# Antibody Fv design against a WG repeat-containing protein

The target is a WG repeat-containing protein from the Terrabacteria group.

Target sequence: MVTMLFTFNEKGLIDTVYTDSRGRIVDDKIVPTPWQGRFWNYAEHSGMLVPLDGEVAWLLPDSIKPYWRGHITKIDYEFAQ

Starting Fv, numbered sequentially along each chain: VH: QVQLQQSGAELVKPGASVKLSCKASGYGALYKPIHWVKQRPGQGLEWIGEILIKYGSKNYNQIFEGKATLTVDKSSTTAYLQLSSLTSEDSAVYYCARAAGTYTGLSYWGQGTSVTVSS VL: DIVMTQSPSSLTVTAGEKVTMTCKSSQSLLDSSSGLNFLTWYQQIPGQPPKLLIYWASTRYSGVPDRFTGSGSGTDFTLTISSVQAEDLAVYYCQNLGYNVYTFGVGTKLELK

In silico complex, binder last:
């Protein structure tokens, strides 16, 4: 069972997500490692608030180690008719 | 309501160690990093490091490695700053602080703990 | 480490005047992914903890008066107070809060005549 915990910023929007155990490859072995996702820079698209920026990190004993950051430049929606 | 409550003033002798506490309460206490900041009398702010209470994960400013040790007690939602081998250069006010959101600045600050190292 | 250089070190002005102070970083604080500058401004009134004024170079934190304006990008940033008030007597600090180590500038002290 994998539990995801979400936290929210002062505006009530998702700020972080955590999992206690995500598979990280270290020397050809999978090591369960705490993991963090972060989200910011919300914008409205078609009536929905979307975080344009995100980052993921390993939560190591000796560091908080980001390894990916992304930005959304375009969002298109299709709605069922 | 987010609050950071720091331990009381310390008067200590050179060569000793001291352990300062920052009790975090309110929303996000376990899950948002606690930052530590030093301010010597009449001087500016120095970032010491950060620690995430839930997981104990931490980052240091390298100039404080060997001087400062960041730990946590997640059951009491408390972060600790331990300072070792104290000298007069360690006499300062020490703040804990945290951000409200990702990359949005340190919006919540404790009241500060004064440490005085006297011979 | 990113070195944060603030100038001037102090300013003495009359209430109602416009004040401008600068912060320069030794490396760009522009995050290429988001297009945001991770430059933060704080106010510290003597005897108090710092207070957050501005984040992302130009976004005012909740409750900060309109007279405070942050601007700039990359390595050069400015804090402007459009009409200084008596309660603005403080030291103003910039900080890199996007790239470890999260260094502060040495501060600009604002005094009234």
């Amino acid at each position: 069972m994998v539990t995801m915990l979400f936290t929210f910023n002062e505006k009530g929007l998702i700020d972080t997500v955590y999992t206690d155990s995500r598979g990280r490859i270290v020397d050809d072995k999978i090591v369960p490692t705490p993991w963090q996702g972060r989200f910011w820079n919300y914008a409205e698209h078609s009536g929905m608030l979307v975080p344009l920026d995100g980052e993921v990190a390993w939560l190591l004993p000796d560091s908080i180690k980001p390894y990916w950051r992304g930005h959304i430049t375009k969002i298109d929606y299709e709605f069922a008719q | 309501q987010v609050q950071l409550q720091q331990s009381g003033a310390e008067l200590v002798k050179p060569g000793a160690s001291v352990k300062l506490s920052c009790k975090a309460s309110g929303y996000g206490a376990l899950y948002k990093p606690i930052h530590w900041v030093k301010q010597r009398p009449g001087q500016g702010l120095e970032w010491i490091g950060e620690i995430l209470i839930k997981y104990g994960s931490k980052n240091y400013n390298q100039i404080f490695e060997g001087k400062a040790t960041l730990t946590v007690d997640k059951s009491s939602t408390t972060a600790y700053l331990q300072l070792s081998s104290l000298t007069s250069e360690d006499s300062a006010v020490y703040y804990c602080a945290r951000a409200a959101g990702t990359y949005t600045g340190l919006s919540y600050w404790g009241q500060g703990t004064s440490v005085t190292v006297s011979s | 480490d990113i070195v944060m250089t603030q100038s001037p070190s102090s300013l003495t002005v009359t209430a109602g005047e416009k004040v401008t102070m600068t912060c320069k970083s030794s490396q760009s604080l522009l995050d290429s992914s988001s297009g945001l500058n991770f430059l933060t401004w704080y106010q510290q009134i003597p005897g108090q903890p710092p207070k957050l004024l501005i984040y992302w170079a130009s976004t005012r934190y909740s409750g900060v008066p309109d007279r405070f304006t942050g601007s700039g990008s990359g390595t050069d940033f400015t804090l402007t107070i459009s009409s200084v008030q008596a309660e603005d007597l403080a030291v103003y600090y910039c900080q890199n809060l996007g790239y470890n180590v999260y260094t502060f500038g040495v501060g600009t002290k604002l005094e009234l005549k």

Every structure, outcome and statement about binding here comes from computational prediction rather than measurement.

## Heavy CDR loops and light CDR-L1

The first mutant changes heavy Tyr103 to Arg and light Ser33 to Asn, and it scores below the starting design, which remains the reference. The tyrosine lies against target Trp40 and hydrogen-bonds to target Arg38, Glu55 and Arg69. Arginine forms a salt bridge with the glutamate but brings positive charge close to both target arginines, a likely cost. Light Asn33 only grazes target Arg69 and His71.

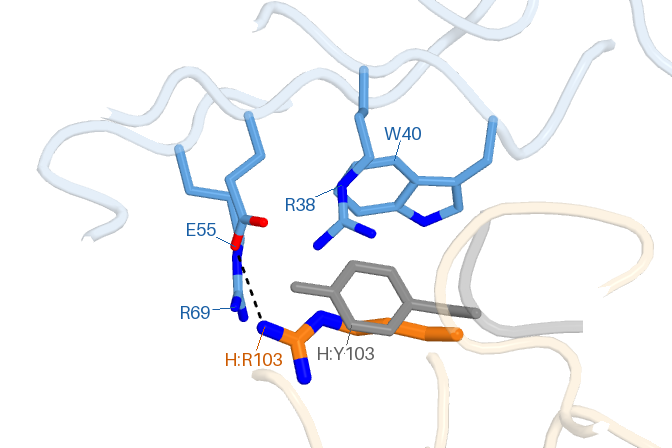
Heavy Tyr103 to Arg, with the old side chain gray, the new one orange, and target Arg38, Trp40, Glu55 and Arg69 blue. The close-ups each come from a single predicted structure, whose polar contacts are dashed; the text goes by what most predictions agree on, which may be fewer bonds.

Changing heavy Tyr103 to Ile and light Ser33 to Tyr also scores below the reference. Isoleucine still meets target Arg38 and Trp40 but cannot supply the tyrosine's hydrogen bonds, while the contact at light position 33 shifts from target Arg69 to His71. Hydrophobic bulk alone may not suit this charged patch, although either change could be responsible.

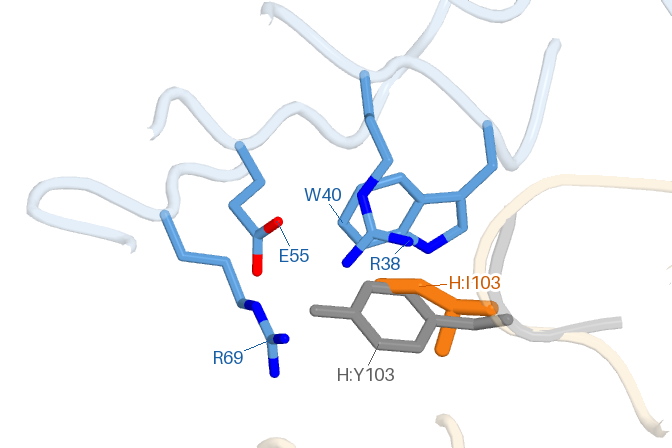
Heavy Tyr103 to Ile, beside target Arg38, Trp40, Glu55 and Arg69.

With heavy Lys32 to Leu and heavy Lys58 to Phe, the design scores below the reference. Leucine gives up a salt bridge to target Asp15 and a hydrogen bond to the backbone of target Phe8. Heavy Phe58 rests against target Asp62, and its backbone hydrogen bond moves from target Ser63 to Ile64. The lost polar contacts of heavy Lys32 seem the likelier cause.

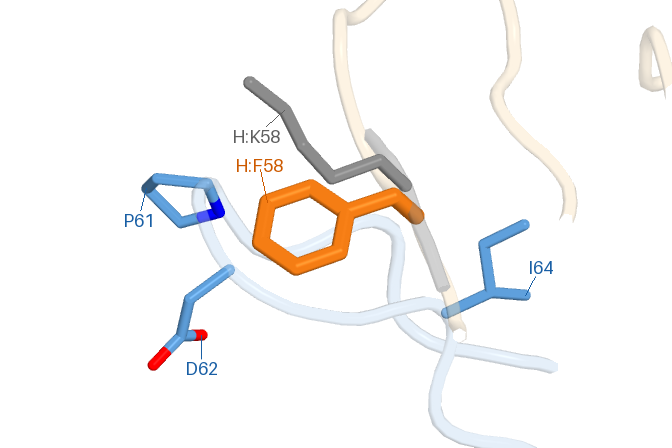
Heavy Lys58 to Phe, with target Pro61, Asp62 and Ile64.

Light Phe38 to Tyr scores above the reference and is carried forward. The ring stays against target Trp40, and the added hydroxyl hydrogen-bonds to that same residue. Gaining a polar contact while preserving the aromatic one plausibly explains the result. Other contacts shift too: heavy Lys58 now pairs with the backbone of target Ile64, and light Asp31 loses its salt bridge to target Arg69.

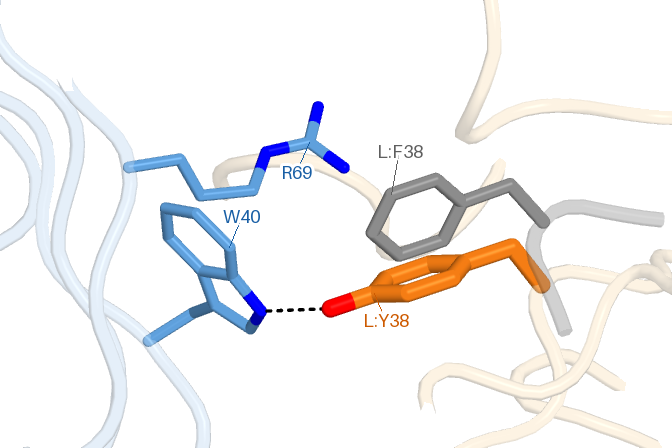
Light Phe38 to Tyr, with target Trp40 and Arg69.

A mutant combining heavy Lys32 to Ile with light Ser34 to Leu scores far below the new reference. Light Leu34 keeps the contact with target His71 and also reaches target Leu52. Heavy Ile32, however, finds no stable partner, so the links to target Asp15 and Phe8 disappear, and heavy Tyr27 no longer rests against the latter. This again suggests that the lysine matters, though its removal is not tested alone.

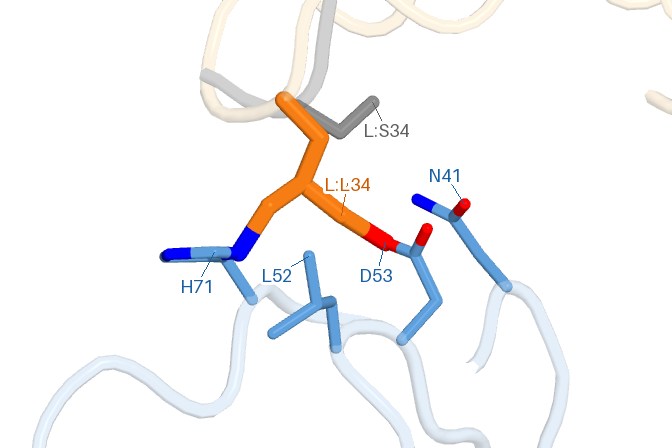
Light Ser34 to Leu, among target Asn41, Leu52, Asp53 and His71.

On its own, heavy Lys58 to Tyr scores about level with the reference and is not kept. Both residues touch target Asp62 and form a main-chain hydrogen bond with target Ile64. That bond needs no particular side chain, which may explain the tolerance.

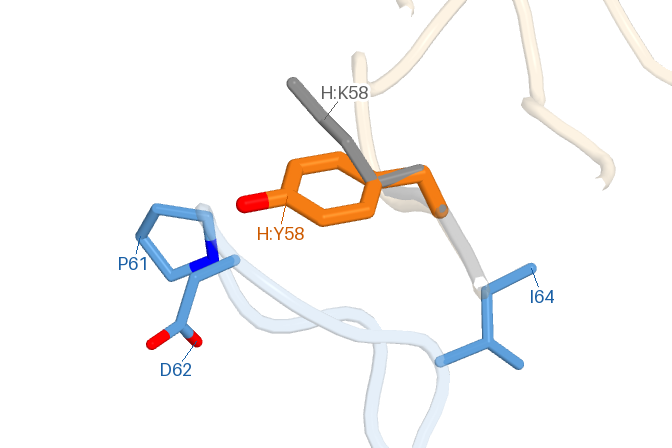
Heavy Lys58 to Tyr, beside target Pro61, Asp62 and Ile64.

Heavy Leu52 to Val, together with heavy Gly56 to Val, scores below the reference. The leucine spans target Leu59 and Ile64, whereas the shorter valine only brushes Ile64. Heavy position 56 hardly reaches target Pro61 with either residue, and nearby heavy Lys58 loses its contacts with target Asp62 and Ile64. The cost could come from poorer hydrophobic contact, from restricting a flexible glycine position, or from both.

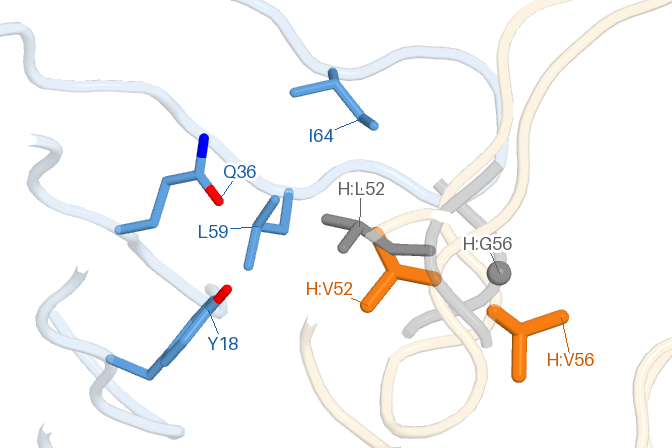
Heavy Leu52 to Val and heavy Gly56 to Val, with target Tyr18, Gln36, Leu59 and Ile64.

## CDR-H3 and the surrounding loops

Pairing heavy Tyr108 to Phe with light Asp31 to Asn scores much the same as the reference, which stays in place. Phenylalanine lacks the hydroxyl that bonds to target Glu10, while asparagine removes a negative charge close to target Asp53. A lost bond and a relieved repulsion may cancel, or neither may matter much.

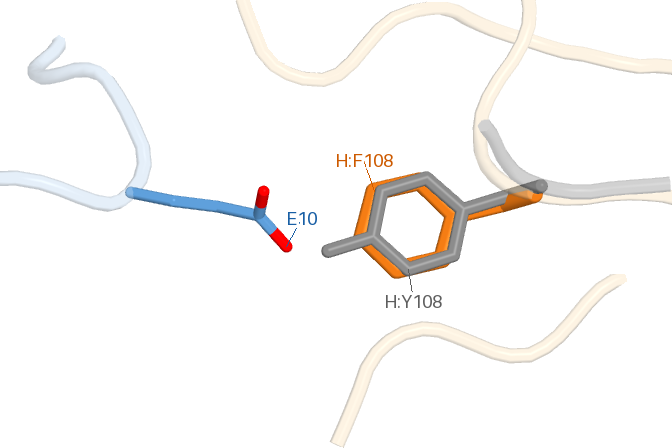
Heavy Tyr108 to Phe, next to target Glu10.

The mutant with heavy Lys58 to Tyr and heavy Thr102 to Ser scores above the reference, and both changes are carried forward. Serine retains the threonine's hydrogen bonds to target Asp15 and its contact with target Arg38 and Trp40, and it adds a hydrogen bond to that arginine. Since heavy Tyr58 alone makes no clear difference, the serine probably supplies the gain. Removing the methyl group may let the hydroxyl orient more freely.

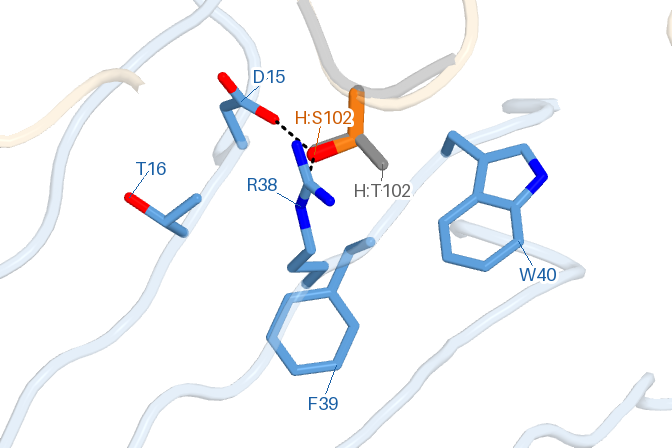
Heavy Thr102 to Ser, among target Asp15, Thr16, Arg38, Phe39 and Trp40.

Changing heavy Tyr103 to Phe and light Tyr38 to Phe gives a design that scores far below the reference. Both rings still lie against target Trp40. Without their hydroxyls, though, heavy position 103 loses its hydrogen bonds to target Glu55 and Arg69, and light position 38 loses its bond to the tryptophan. The light change undoes an earlier gain, so the drop cannot be assigned to the heavy change alone.

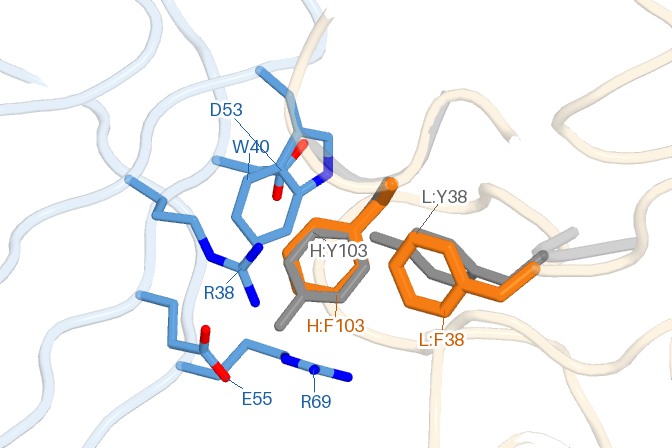
Heavy Tyr103 to Phe and light Tyr38 to Phe, with target Arg38, Trp40, Asp53, Glu55 and Arg69.

Light Ser33 to Gly scores on a par with the reference and is not adopted. In the reference, the serine sits against target His71 and hydrogen-bonds to it through its own backbone. Glycine only skims target His71 and Thr73, which suggests that the serine's contacts contribute little.

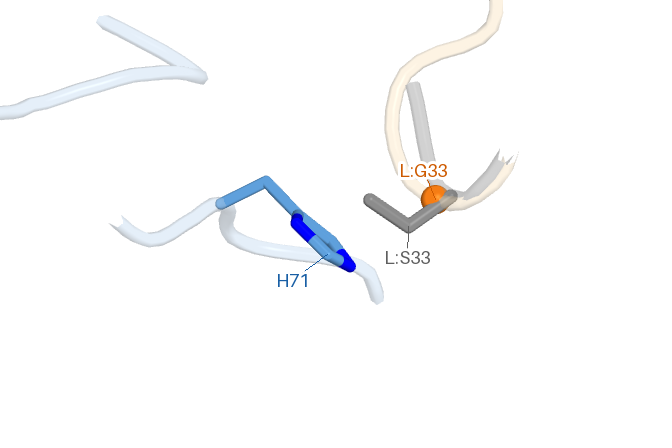
Light Ser33 to Gly, beside target His71.

With heavy Gly101 to Tyr, the mutant scores below the reference. Glycine makes only glancing contact, whereas tyrosine presses against target Asn9, Glu10 and Asp15 and bonds to the Glu10 backbone. Meanwhile, heavy Tyr27 loses its packing against target Phe8, heavy Lys32 its hydrogen bond to that residue, and heavy Ala100 its contact with target Glu10. The large ring appears to displace interactions worth more than those it adds.

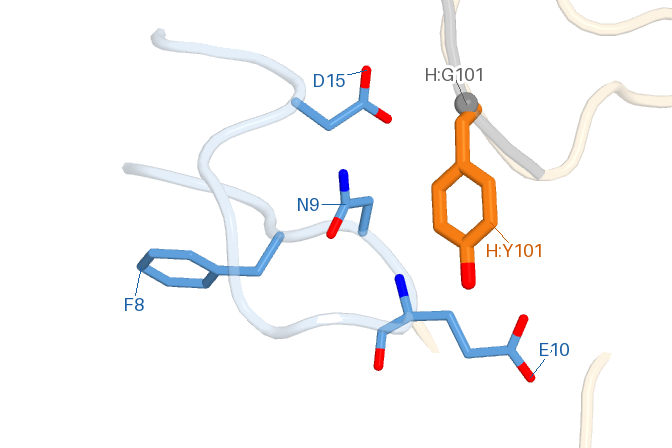
Heavy Gly101 to Tyr, among target Phe8, Asn9, Glu10 and Asp15.

## The target's N-terminal strands and Trp40

Heavy Tyr31 to Leu, combined with heavy Ala100 to Gly, scores above the reference, and both changes are kept. Leucine covers target Leu5, Thr7 and Tyr18 as the tyrosine does and preserves the backbone hydrogen bond to Tyr18. Glycine gives up the alanine's close contact with target Glu10, while heavy Tyr108 settles against that glutamate and heavy Lys54 reaches target Leu5. Smaller side chains may let neighbouring residues seat better, but neither change can be credited separately.

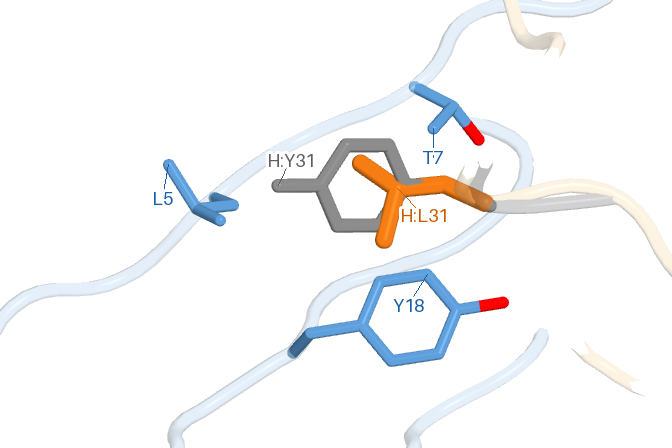
Heavy Tyr31 to Leu, with target Leu5, Thr7 and Tyr18.

Changing light Tyr61 to Arg scores about even with the new reference, so the tyrosine stays. Its hydrogen bond and ring contact with target Glu10 give way to a salt bridge, and heavy Ser107 gains a hydrogen bond to the same glutamate. The two ways of engaging this acidic residue seem roughly equivalent.

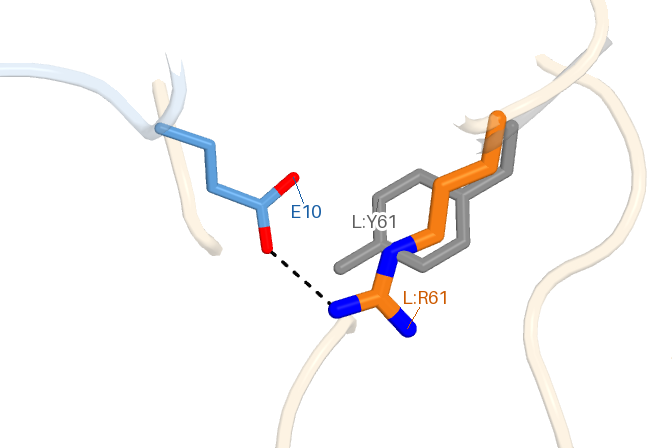
Light Tyr61 to Arg, next to target Glu10.

Heavy Leu31 to Gly scores below the reference. The backbone hydrogen bond to target Tyr18 survives, but no side chain remains to cover target Leu5, Thr7 and Tyr18. As the only change, it suggests that this packing is useful, although glycine's extra flexibility could also contribute.

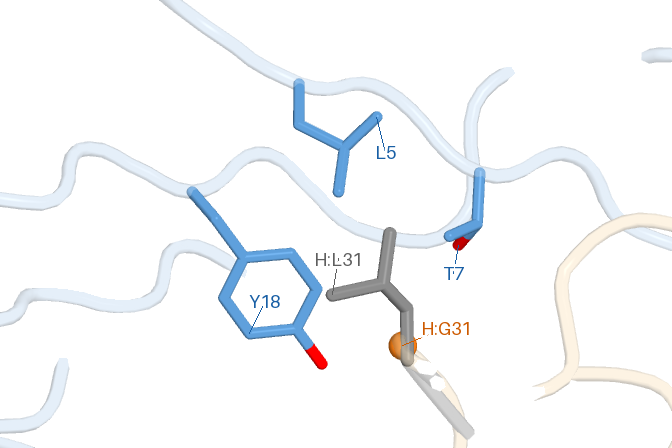
Heavy Leu31 to Gly, beside target Leu5, Thr7 and Tyr18.

A mutant carrying heavy Lys54 to Arg and light Tyr38 to Phe scores below the reference. Arginine maintains the contact with target Leu5 and adds a salt bridge to target Asp20. Phenylalanine again forfeits the hydrogen bond to target Trp40, and light Ser33 loses its bond to target His71. Given the earlier isolated gain from light Tyr38, the missing hydroxyl is the likelier cause, and the arginine's own effect is unresolved.

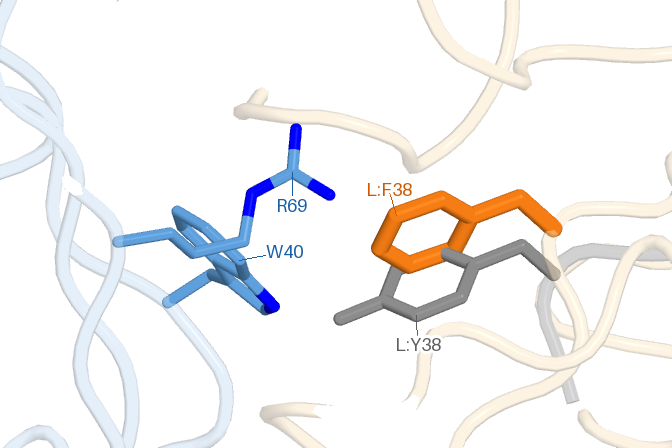
Light Tyr38 to Phe, with target Trp40 and Arg69.

## The whole interface

The best design carries heavy Tyr31 to Leu, Lys58 to Tyr, Ala100 to Gly and Thr102 to Ser, plus light Phe38 to Tyr. It scores far above the starting design, and its interface is predicted with confidence.

Final sequence: VH: QVQLQQSGAELVKPGASVKLSCKASGYGALLKPIHWVKQRPGQGLEWIGEILIKYGSYNYNQIFEGKATLTVDKSSTTAYLQLSSLTSEDSAVYYCARAGGSYTGLSYWGQGTSVTVSS VL: DIVMTQSPSSLTVTAGEKVTMTCKSSQSLLDSSSGLNYLTWYQQIPGQPPKLLIYWASTRYSGVPDRFTGSGSGTDFTLTISSVQAEDLAVYYCQNLGYNVYTFGVGTKLELK

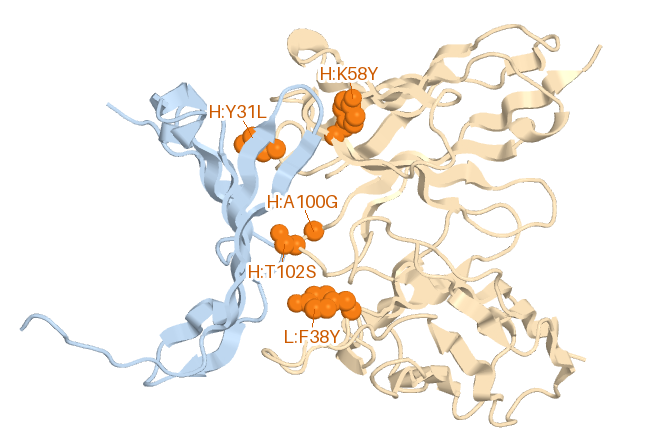
The final complex, with the target pale blue, the binder pale orange and the side chains that differ from the start as orange spheres.

Around target Trp40, the predictions favor aromatic rings that can also hydrogen-bond. Light Tyr38 is the best-supported example. Heavy Tyr103 appears to serve similarly toward target Glu55 and Arg69, since every mutant replacing it scores lower, though each carries a second change. At heavy position 102, they favor a small hydroxyl side chain facing target Asp15. The serine's extra bond to target Arg38 is absent from the final model, so that bond may not be the whole reason.

Along the target's N-terminal strands, the predictions favor keeping heavy Lys32 as a positive partner for target Asp15, with a hydrophobic side chain such as leucine at heavy position 31 and small residues at heavy positions 100 and 101. More tentatively, they favor the reach of heavy Leu52 toward target Leu59 and Ile64. Heavy position 58 and light positions 33 and 61 tolerate the single changes tried.

The changes to avoid, on these predictions, are removing the hydroxyls near target Trp40, placing positive charge beside target Arg38 and Arg69, making heavy position 32 hydrophobic, stripping the side chain from heavy position 31, and crowding heavy position 101.